The nanobody in this post covers a mixed patch of the quinol monooxygenase YgiN from Bacillales, where a pair of helices lies beside a strand near the end of the chain. Exposed hydrophobic side chains sit among charged ones, and the strand offers backbone groups for hydrogen bonding.

The target: MLTIIAKMIAKEGKEEETFQVLKKLIKPTQEEDGNILYNLHRQPDNPKAFFFYEVWASEEAFQAHTQSEHILRYREKMSDLLDEREVYPLSKID

The starting nanobody: QVQLVESGGGLVQVGGSLRLSCVVSGSVSRLYIMGWYRQAPGKRREMVADIWWFGSPFYAGSVKGRFTISRDNAKKTSYLQMNNVKPEDTGVYYCRLESSGSYWGQGTQVTVSS

Residues are numbered sequentially along each chain, without an antibody numbering scheme. All structures and binding effects here are predictions from modelled interfaces, not measurements.

At the start, the binder's CDR1 rests on target Val87 and Pro89. CDR2 lays aromatic rings on the helices around Phe62 and Arg75, while binder Asp50 and Glu98 both pair with target Arg85. Each mutant is built on, and compared with, the best design so far: the working design.

## Mutant 1: position 98

With p.Glu98Gln, the nanobody is expected to be a stronger binder. The CDR3 glutamate formed a salt bridge with target Arg85, whereas the glutamine hydrogen-bonds to the backbone of target Val87. Elsewhere, binder Trp53 picks up target Leu2 and binder Lys64 pairs with target Glu76, though binder Tyr32 leaves Pro89.

Giving up a salt bridge may pay because the strand also carries Glu84 and Glu86, making it awkward company for another acid. Gln98 enters the working design.

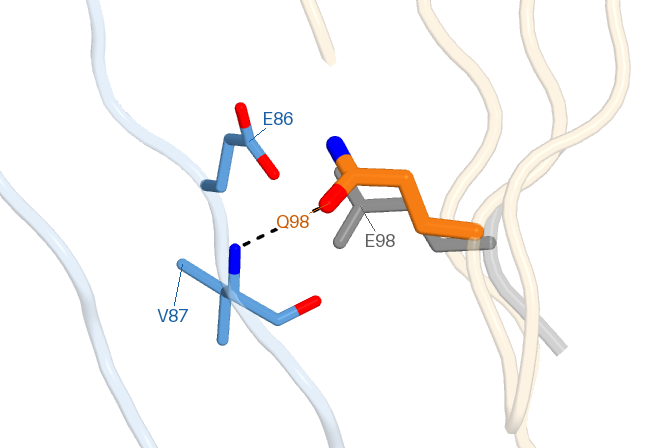
The mutation p.Glu98Gln beside target Glu86 and Val87, with the old binder laid onto the new pose and, as in every close-up, the old side chain gray, the new one orange and target residues blue. Dashes in these pictures mark polar contacts in a single prediction; some don't hold up in repeat predictions, and the text doesn't count them.

## Mutant 2: position 28

The p.Val28Ile mutant is expected to bind about as well as the working design. Neither side chain makes a lasting contact with the target from this CDR1 position, so the extra carbon presumably has nothing to act on. Val28 stays.

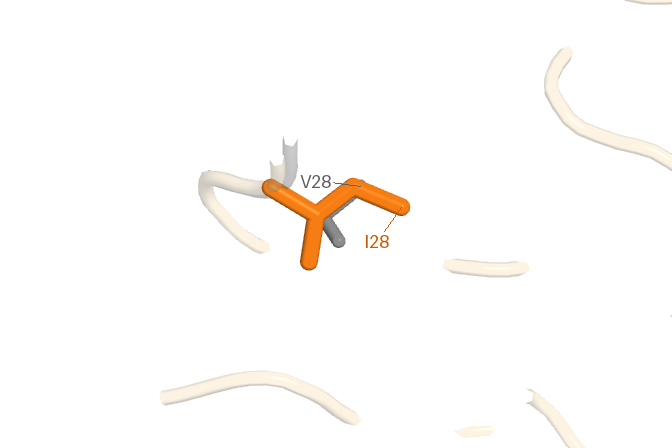
The mutation p.Val28Ile, with no target residue near enough to draw.

## Mutant 3: position 58

Introducing p.Phe58Ser gives what is expected to be a weaker binder. Serine still touches target Arg75 from CDR2, but offers far less surface than a ring lying against the arginine's long side chain. Binder Asp50 also loses its salt bridge to Arg75, and binder Arg96 comes off target Glu86. New packing between binder Gln98 and target Val87 apparently cannot compensate, and Phe58 is kept.

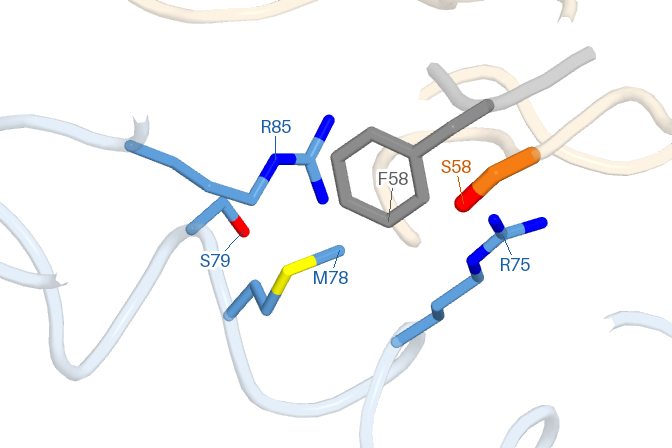
The mutation p.Phe58Ser among target Arg75, Met78, Ser79 and Arg85.

## Mutant 4: positions 33, 54 and 57

The combination p.Ile33Gln/p.Phe54Asn/p.Pro57Thr is expected to be a much stronger binder. In CDR1, Ile33 simply packed on target Val87. Glutamine keeps that contact and adds hydrogen bonds to the backbone of Arg85 and Val87. In CDR2, Phe54 lay across target Phe62, Gln63 and Thr66, whereas asparagine hydrogen-bonds to the latter two and still packs on Gln63. Pro57 only grazed target Arg75, but the backbone of Thr57 hydrogen-bonds to it.

The pose shifts as well. Binder Tyr32 returns to Pro89 and framework Met47 settles on target Leu82, while binder Arg44 comes near the like-charged target Lys48. The binder gives up salt bridges from Arg30 to Glu59 and from Asp50 to Arg75, along with Trp53's contact with Leu2.

Well-matched hydrogen bonds are a plausible source of the gain, but this mutant cannot divide the credit among its mutations. All three are carried forward.

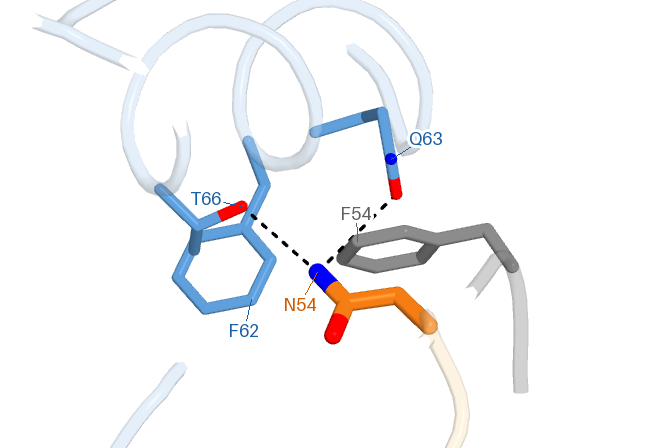
The mutation p.Phe54Asn next to target Phe62, Gln63 and Thr66.

## Mutant 5: positions 32, 57 and 58

A much weaker binder is expected from p.Tyr32Met/p.Thr57Glu/p.Phe58Glu. The model finds no reliable way to dock it. In the working design, Tyr32 rests on target Pro89, the Thr57 backbone bonds to Arg75, and Phe58 packs against Arg75, Met78 and Arg85.

Glutamates might seem natural partners for those arginines, but the mutant also strips away two packing rings and puts charge beside a methionine. Any of these changes could be responsible, and none is kept.

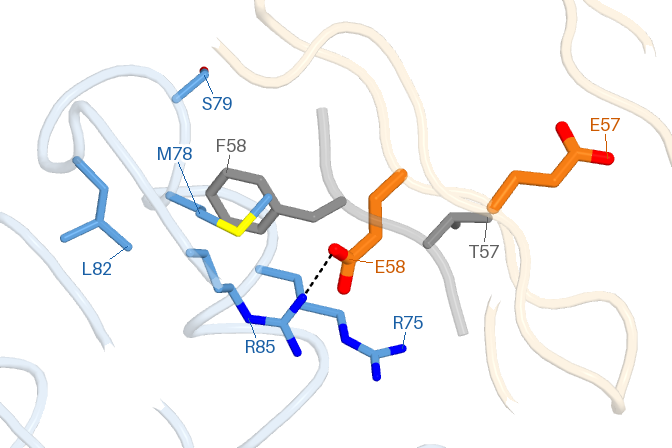
The mutations p.Phe58Glu and p.Thr57Glu near target Arg75, Met78, Leu82 and Arg85.

## Mutant 6: position 54

The reversion p.Asn54Phe is expected to make a weaker binder. The ring again covers target Phe62, Gln63 and Thr66, but cannot replace asparagine's hydrogen bonds. The Thr57 backbone bond to Arg75 also goes, as does packing of binder Met47 on Asp83 and Trp53 on Ile4.

This isolates one part of mutant 4: with Gln33 and Thr57 present, Asn54 contributes, probably because a small amide suits the polar face of this helix. It remains in the working design.

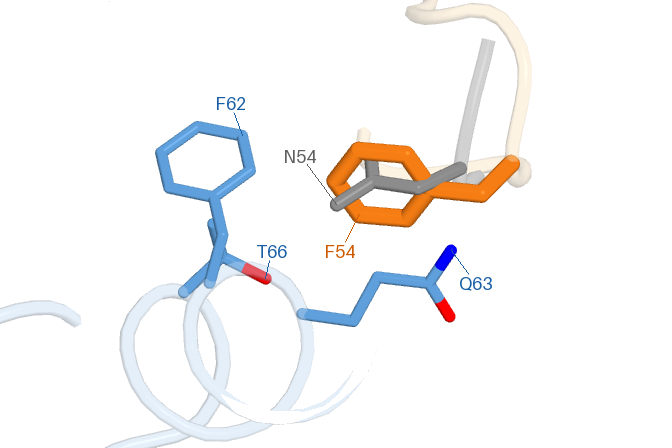
The mutation p.Asn54Phe beside target Phe62, Gln63 and Thr66.

## Mutant 7: position 50

After p.Asp50Glu, the nanobody is expected to be a far weaker binder. Asp50 in CDR2 forms a salt bridge with target Arg85, and the glutamate version yields no trustworthy complex. The charge is unchanged, which suggests that reach matters: one more methylene may overshoot the arginine or crowd its neighbours. Asp50 is retained.

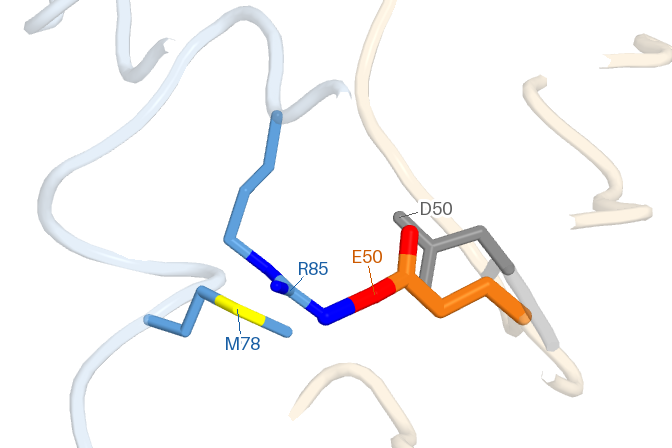
The mutation p.Asp50Glu with target Met78 and Arg85.

## Mutant 8: positions 33, 56 and 57

The mutant p.Gln33Lys/p.Ser56Tyr/p.Thr57Asp is expected to be a much weaker binder. Its placement on the target is uncertain, so only the old contacts can guide us. Gln33 bonded to the strand backbone, Ser56 nestled against target Thr66 while hydrogen-bonding to Arg75, and the Thr57 backbone also held Arg75.

Lysine cannot both donate and accept hydrogen bonds as glutamine does, and tyrosine needs much more room than serine. These are only candidate explanations, since the mutations arrive together. The working design is unchanged.

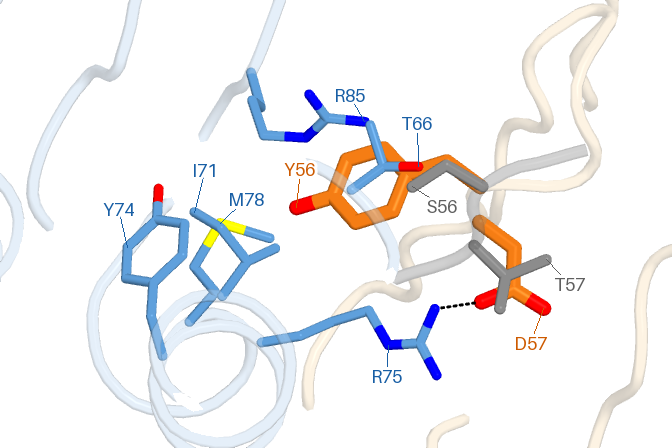
The mutations p.Ser56Tyr and p.Thr57Asp among target Thr66, Ile71, Tyr74 and Arg75.

## Mutant 9: position 32

For p.Tyr32Leu, the expectation is a much weaker binder. Tyrosine packs on target Pro89, and with leucine there the model settles on no convincing pose. Aromatic faces stack well against proline rings, and a branched side chain may be a poor substitute, although this one contact hardly explains so large a drop. Tyr32 stays.

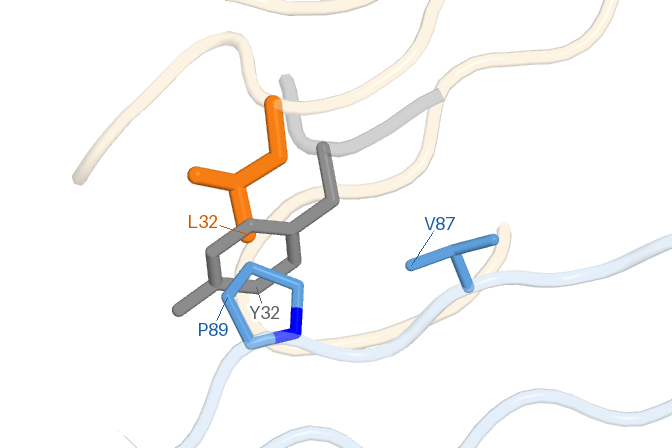
The mutation p.Tyr32Leu near target Val87 and Pro89.

## Mutant 10: position 56

The p.Ser56Arg mutant is expected to be a far weaker binder. No dependable pose emerges. Serine sits against target Thr66 and hydrogen-bonds to Arg75, so arginine would bring both bulk and a positive charge next to a positive target residue. Crowding, repulsion or both are plausible causes, and Ser56 is kept.

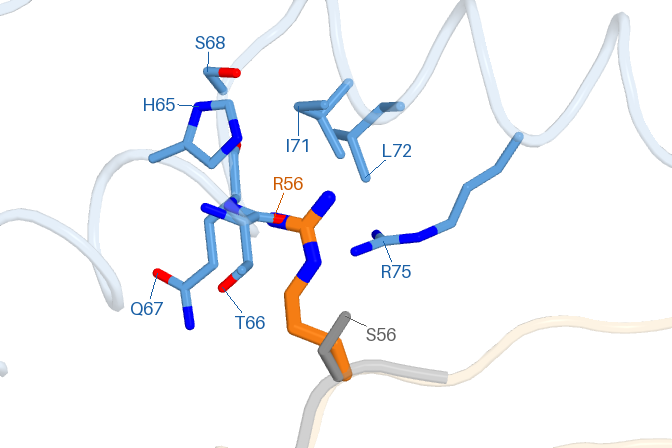
The mutation p.Ser56Arg, laid onto the earlier design's pose, near target Thr66, Gln67, Ile71, Leu72 and Arg75.

## Mutant 11: position 58

With p.Phe58Leu, a weaker binder is expected. Leucine reaches the same target residues as phenylalanine, namely Arg75, Met78 and Arg85, but presumably covers them less well than a flat ring.

Other contacts rearrange. Binder Tyr37 gains target Glu84 and Gln98 bonds to the Val87 backbone, while Gln33 loses its own bond to that backbone and Met47 lifts off Leu82 and Asp83. The working design keeps Phe58.

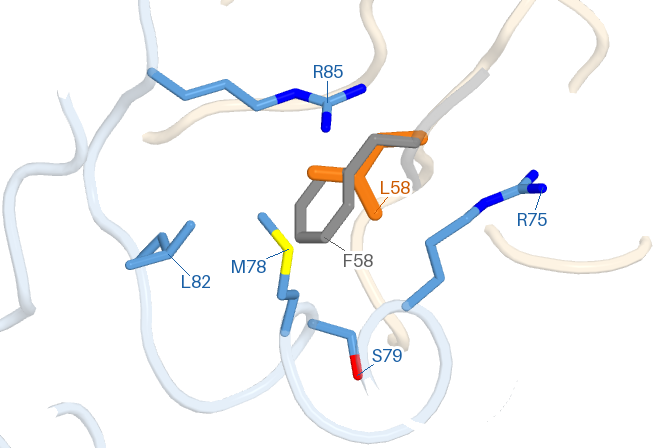
The mutation p.Phe58Leu among target Arg75, Met78, Ser79, Leu82 and Arg85.

## Mutant 12: position 58

Making p.Phe58Trp produces what is expected to be a much weaker binder. Tryptophan packs on target Arg75, Met78 and Ser79 and even hydrogen-bonds to the Arg75 backbone. However, it lacks phenylalanine's contact with Arg85, and binder Gln33 stops packing on Val87. The larger ring may be unable to sit between helix and strand in the same way. The mutation is dropped.

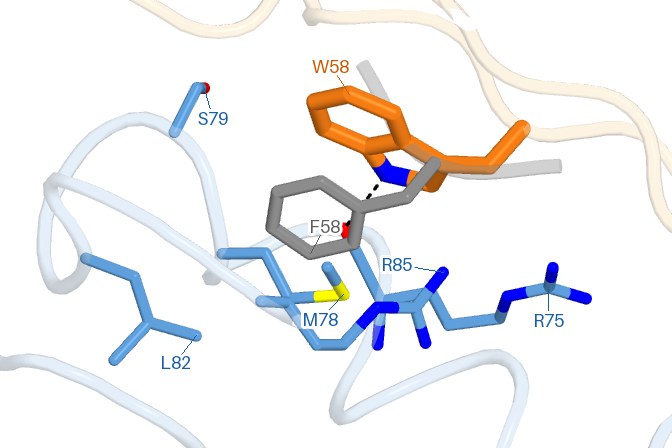
The mutation p.Phe58Trp with target Arg75, Met78, Ser79, Leu82 and Arg85.

## Mutant 13: position 58

The p.Phe58Tyr mutant is expected to be a much weaker binder. It adds just a hydroxyl to the ring that packs on target Arg75, Met78 and Arg85, yet the model can no longer place the nanobody with confidence. Perhaps the ring's tip has neither room nor a partner for a polar group. Together with the serine, leucine and tryptophan results, this suggests a site closely fitted to phenylalanine, which stays.

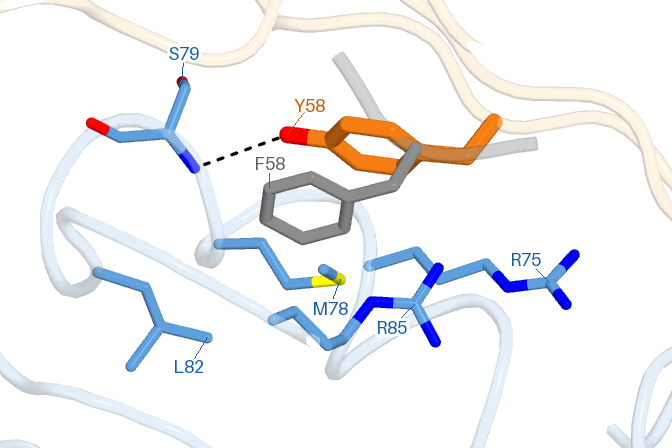
The mutation p.Phe58Tyr beside target Arg75, Met78, Ser79, Leu82 and Arg85.

## Mutant 14: position 50

From p.Asp50Asn comes a design expected to be a far weaker binder. Asparagine is about the size of aspartate but neutral, and the salt bridge to target Arg85 dwindles to a glancing contact. Binder Met47 also loses Leu82 and Arg85, and Gln33 no longer packs on Val87.

Glutamate kept the charge and asparagine keeps the size, so the position appears to need both. Asp50 remains.

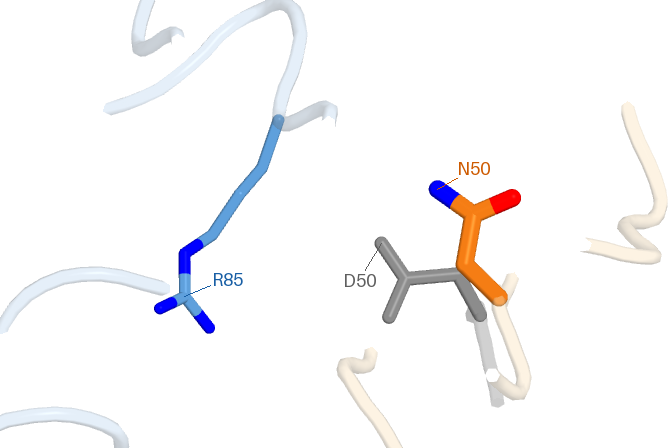
The mutation p.Asp50Asn facing target Arg85.

## Mutant 15: position 98

The p.Gln98Ile mutant is expected to be a stronger binder. In the working design's current pose, glutamine packs on target Tyr88. Isoleucine retains that contact and adds Glu86.

Side chains along a strand alternate direction, so these two lie on the same face, where the tyrosine ring and the glutamate's carbon stem can form a small nonpolar shelf. That would fit the progression from acid to amide to hydrophobe at this position. Ile98 joins the working design.

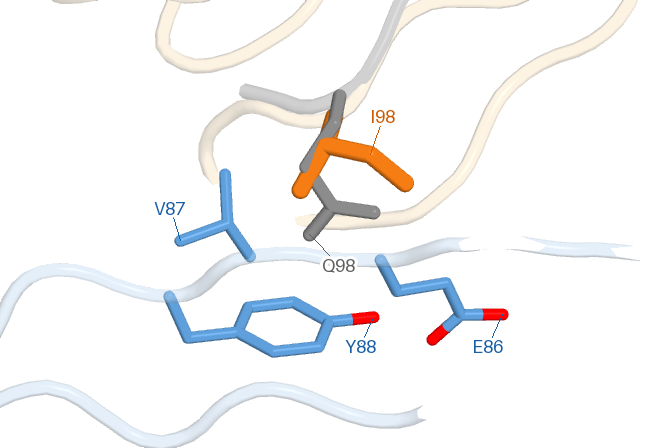
The mutation p.Gln98Ile against target Glu86, Val87 and Tyr88.

## Mutant 16: position 54

With p.Asn54Trp, the design is expected to be a much weaker binder. Tryptophan spreads over target Glu59, Phe62 and Gln63, giving up the hydrogen bonds to Gln63 and Thr66. Binder Arg30 and Glu46 gain salt bridges to target Glu59 and Lys11, and Met47 forms a backbone bond with Asp83. But Met47 stops packing on Leu82 and Asp83, and Gln33 on Val87.

As with phenylalanine, a ring here seems to cost local hydrogen bonds and disturb the fit farther away. Asn54 is kept.

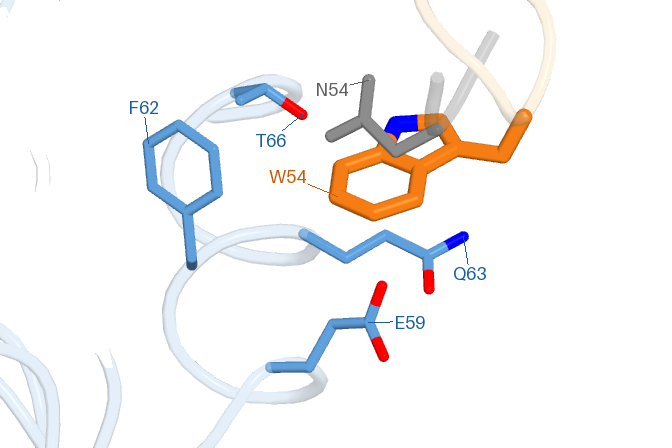
The mutation p.Asn54Trp near target Glu59, Phe62, Gln63 and Thr66.

## Mutant 17: position 32

Tried again, now alongside Ile98, p.Tyr32Leu is expected to give a weaker binder. This time there is a usable pose: leucine packs on target Pro89 as tyrosine did, and binder Asp50 adds packing on Arg85. The penalty is milder than in mutant 9, possibly because Ile98 steadies the interface. Both results suggest that the ring suits Pro89 better, and Tyr32 stays.

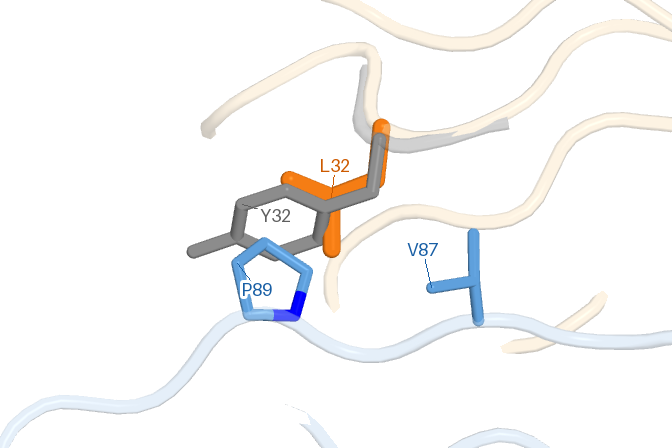
The mutation p.Tyr32Leu beside target Val87 and Pro89.

## What the target wants

The best design overall is mutant 15, which differs from the start by p.Ile33Gln/p.Phe54Asn/p.Pro57Thr/p.Glu98Ile. It is expected to be a much stronger binder than the starting nanobody, and its interface is modelled with confidence.

Its sequence: QVQLVESGGGLVQVGGSLRLSCVVSGSVSRLYQMGWYRQAPGKRREMVADIWWNGSTFYAGSVKGRFTISRDNAKKTSYLQMNNVKPEDTGVYYCRLISSGSYWGQGTQVTVSS

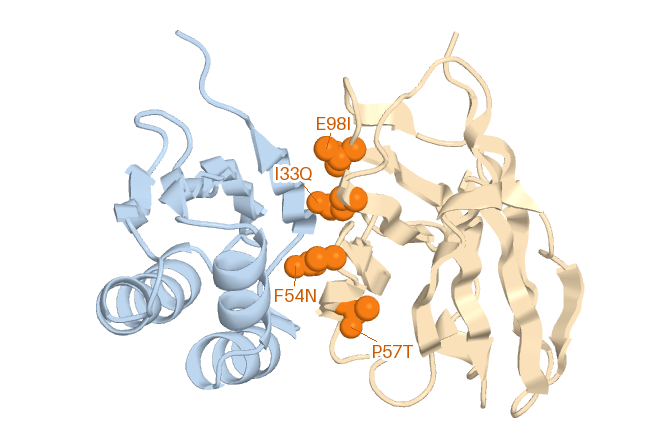
The whole final complex, with the target pale blue, the binder pale orange and the side chains that differ from the start as orange spheres.

Along the target's strand, the predictions favor a short acid at binder position 50 for Arg85, an aromatic ring at 32 for Pro89, and an uncharged, preferably hydrophobic side chain at 98 for Glu86 and Tyr88. On the helices, they favor phenylalanine at 58 against Arg75 and Met78, a small amide at 54 for Gln63 and Thr66, and a small polar residue at 56 beside Arg75.

Gln33 and Thr57 supply hydrogen bonds involving backbone, though neither was tested alone. Other contacts come from binder residues that were never varied: Trp52 and Trp53 cover target Phe62 and Val87, Met47 lies along Leu82 to Arg85, and Arg96 pairs with Glu84 and Glu86.

The predictions argue against large rings at 54, arginine at 56, leucine at 32, and lengthening or neutralizing Asp50. They also disfavor every replacement tried for Phe58, even tyrosine. On this surface, they reward side chains matched closely in size and polarity to their own small patch.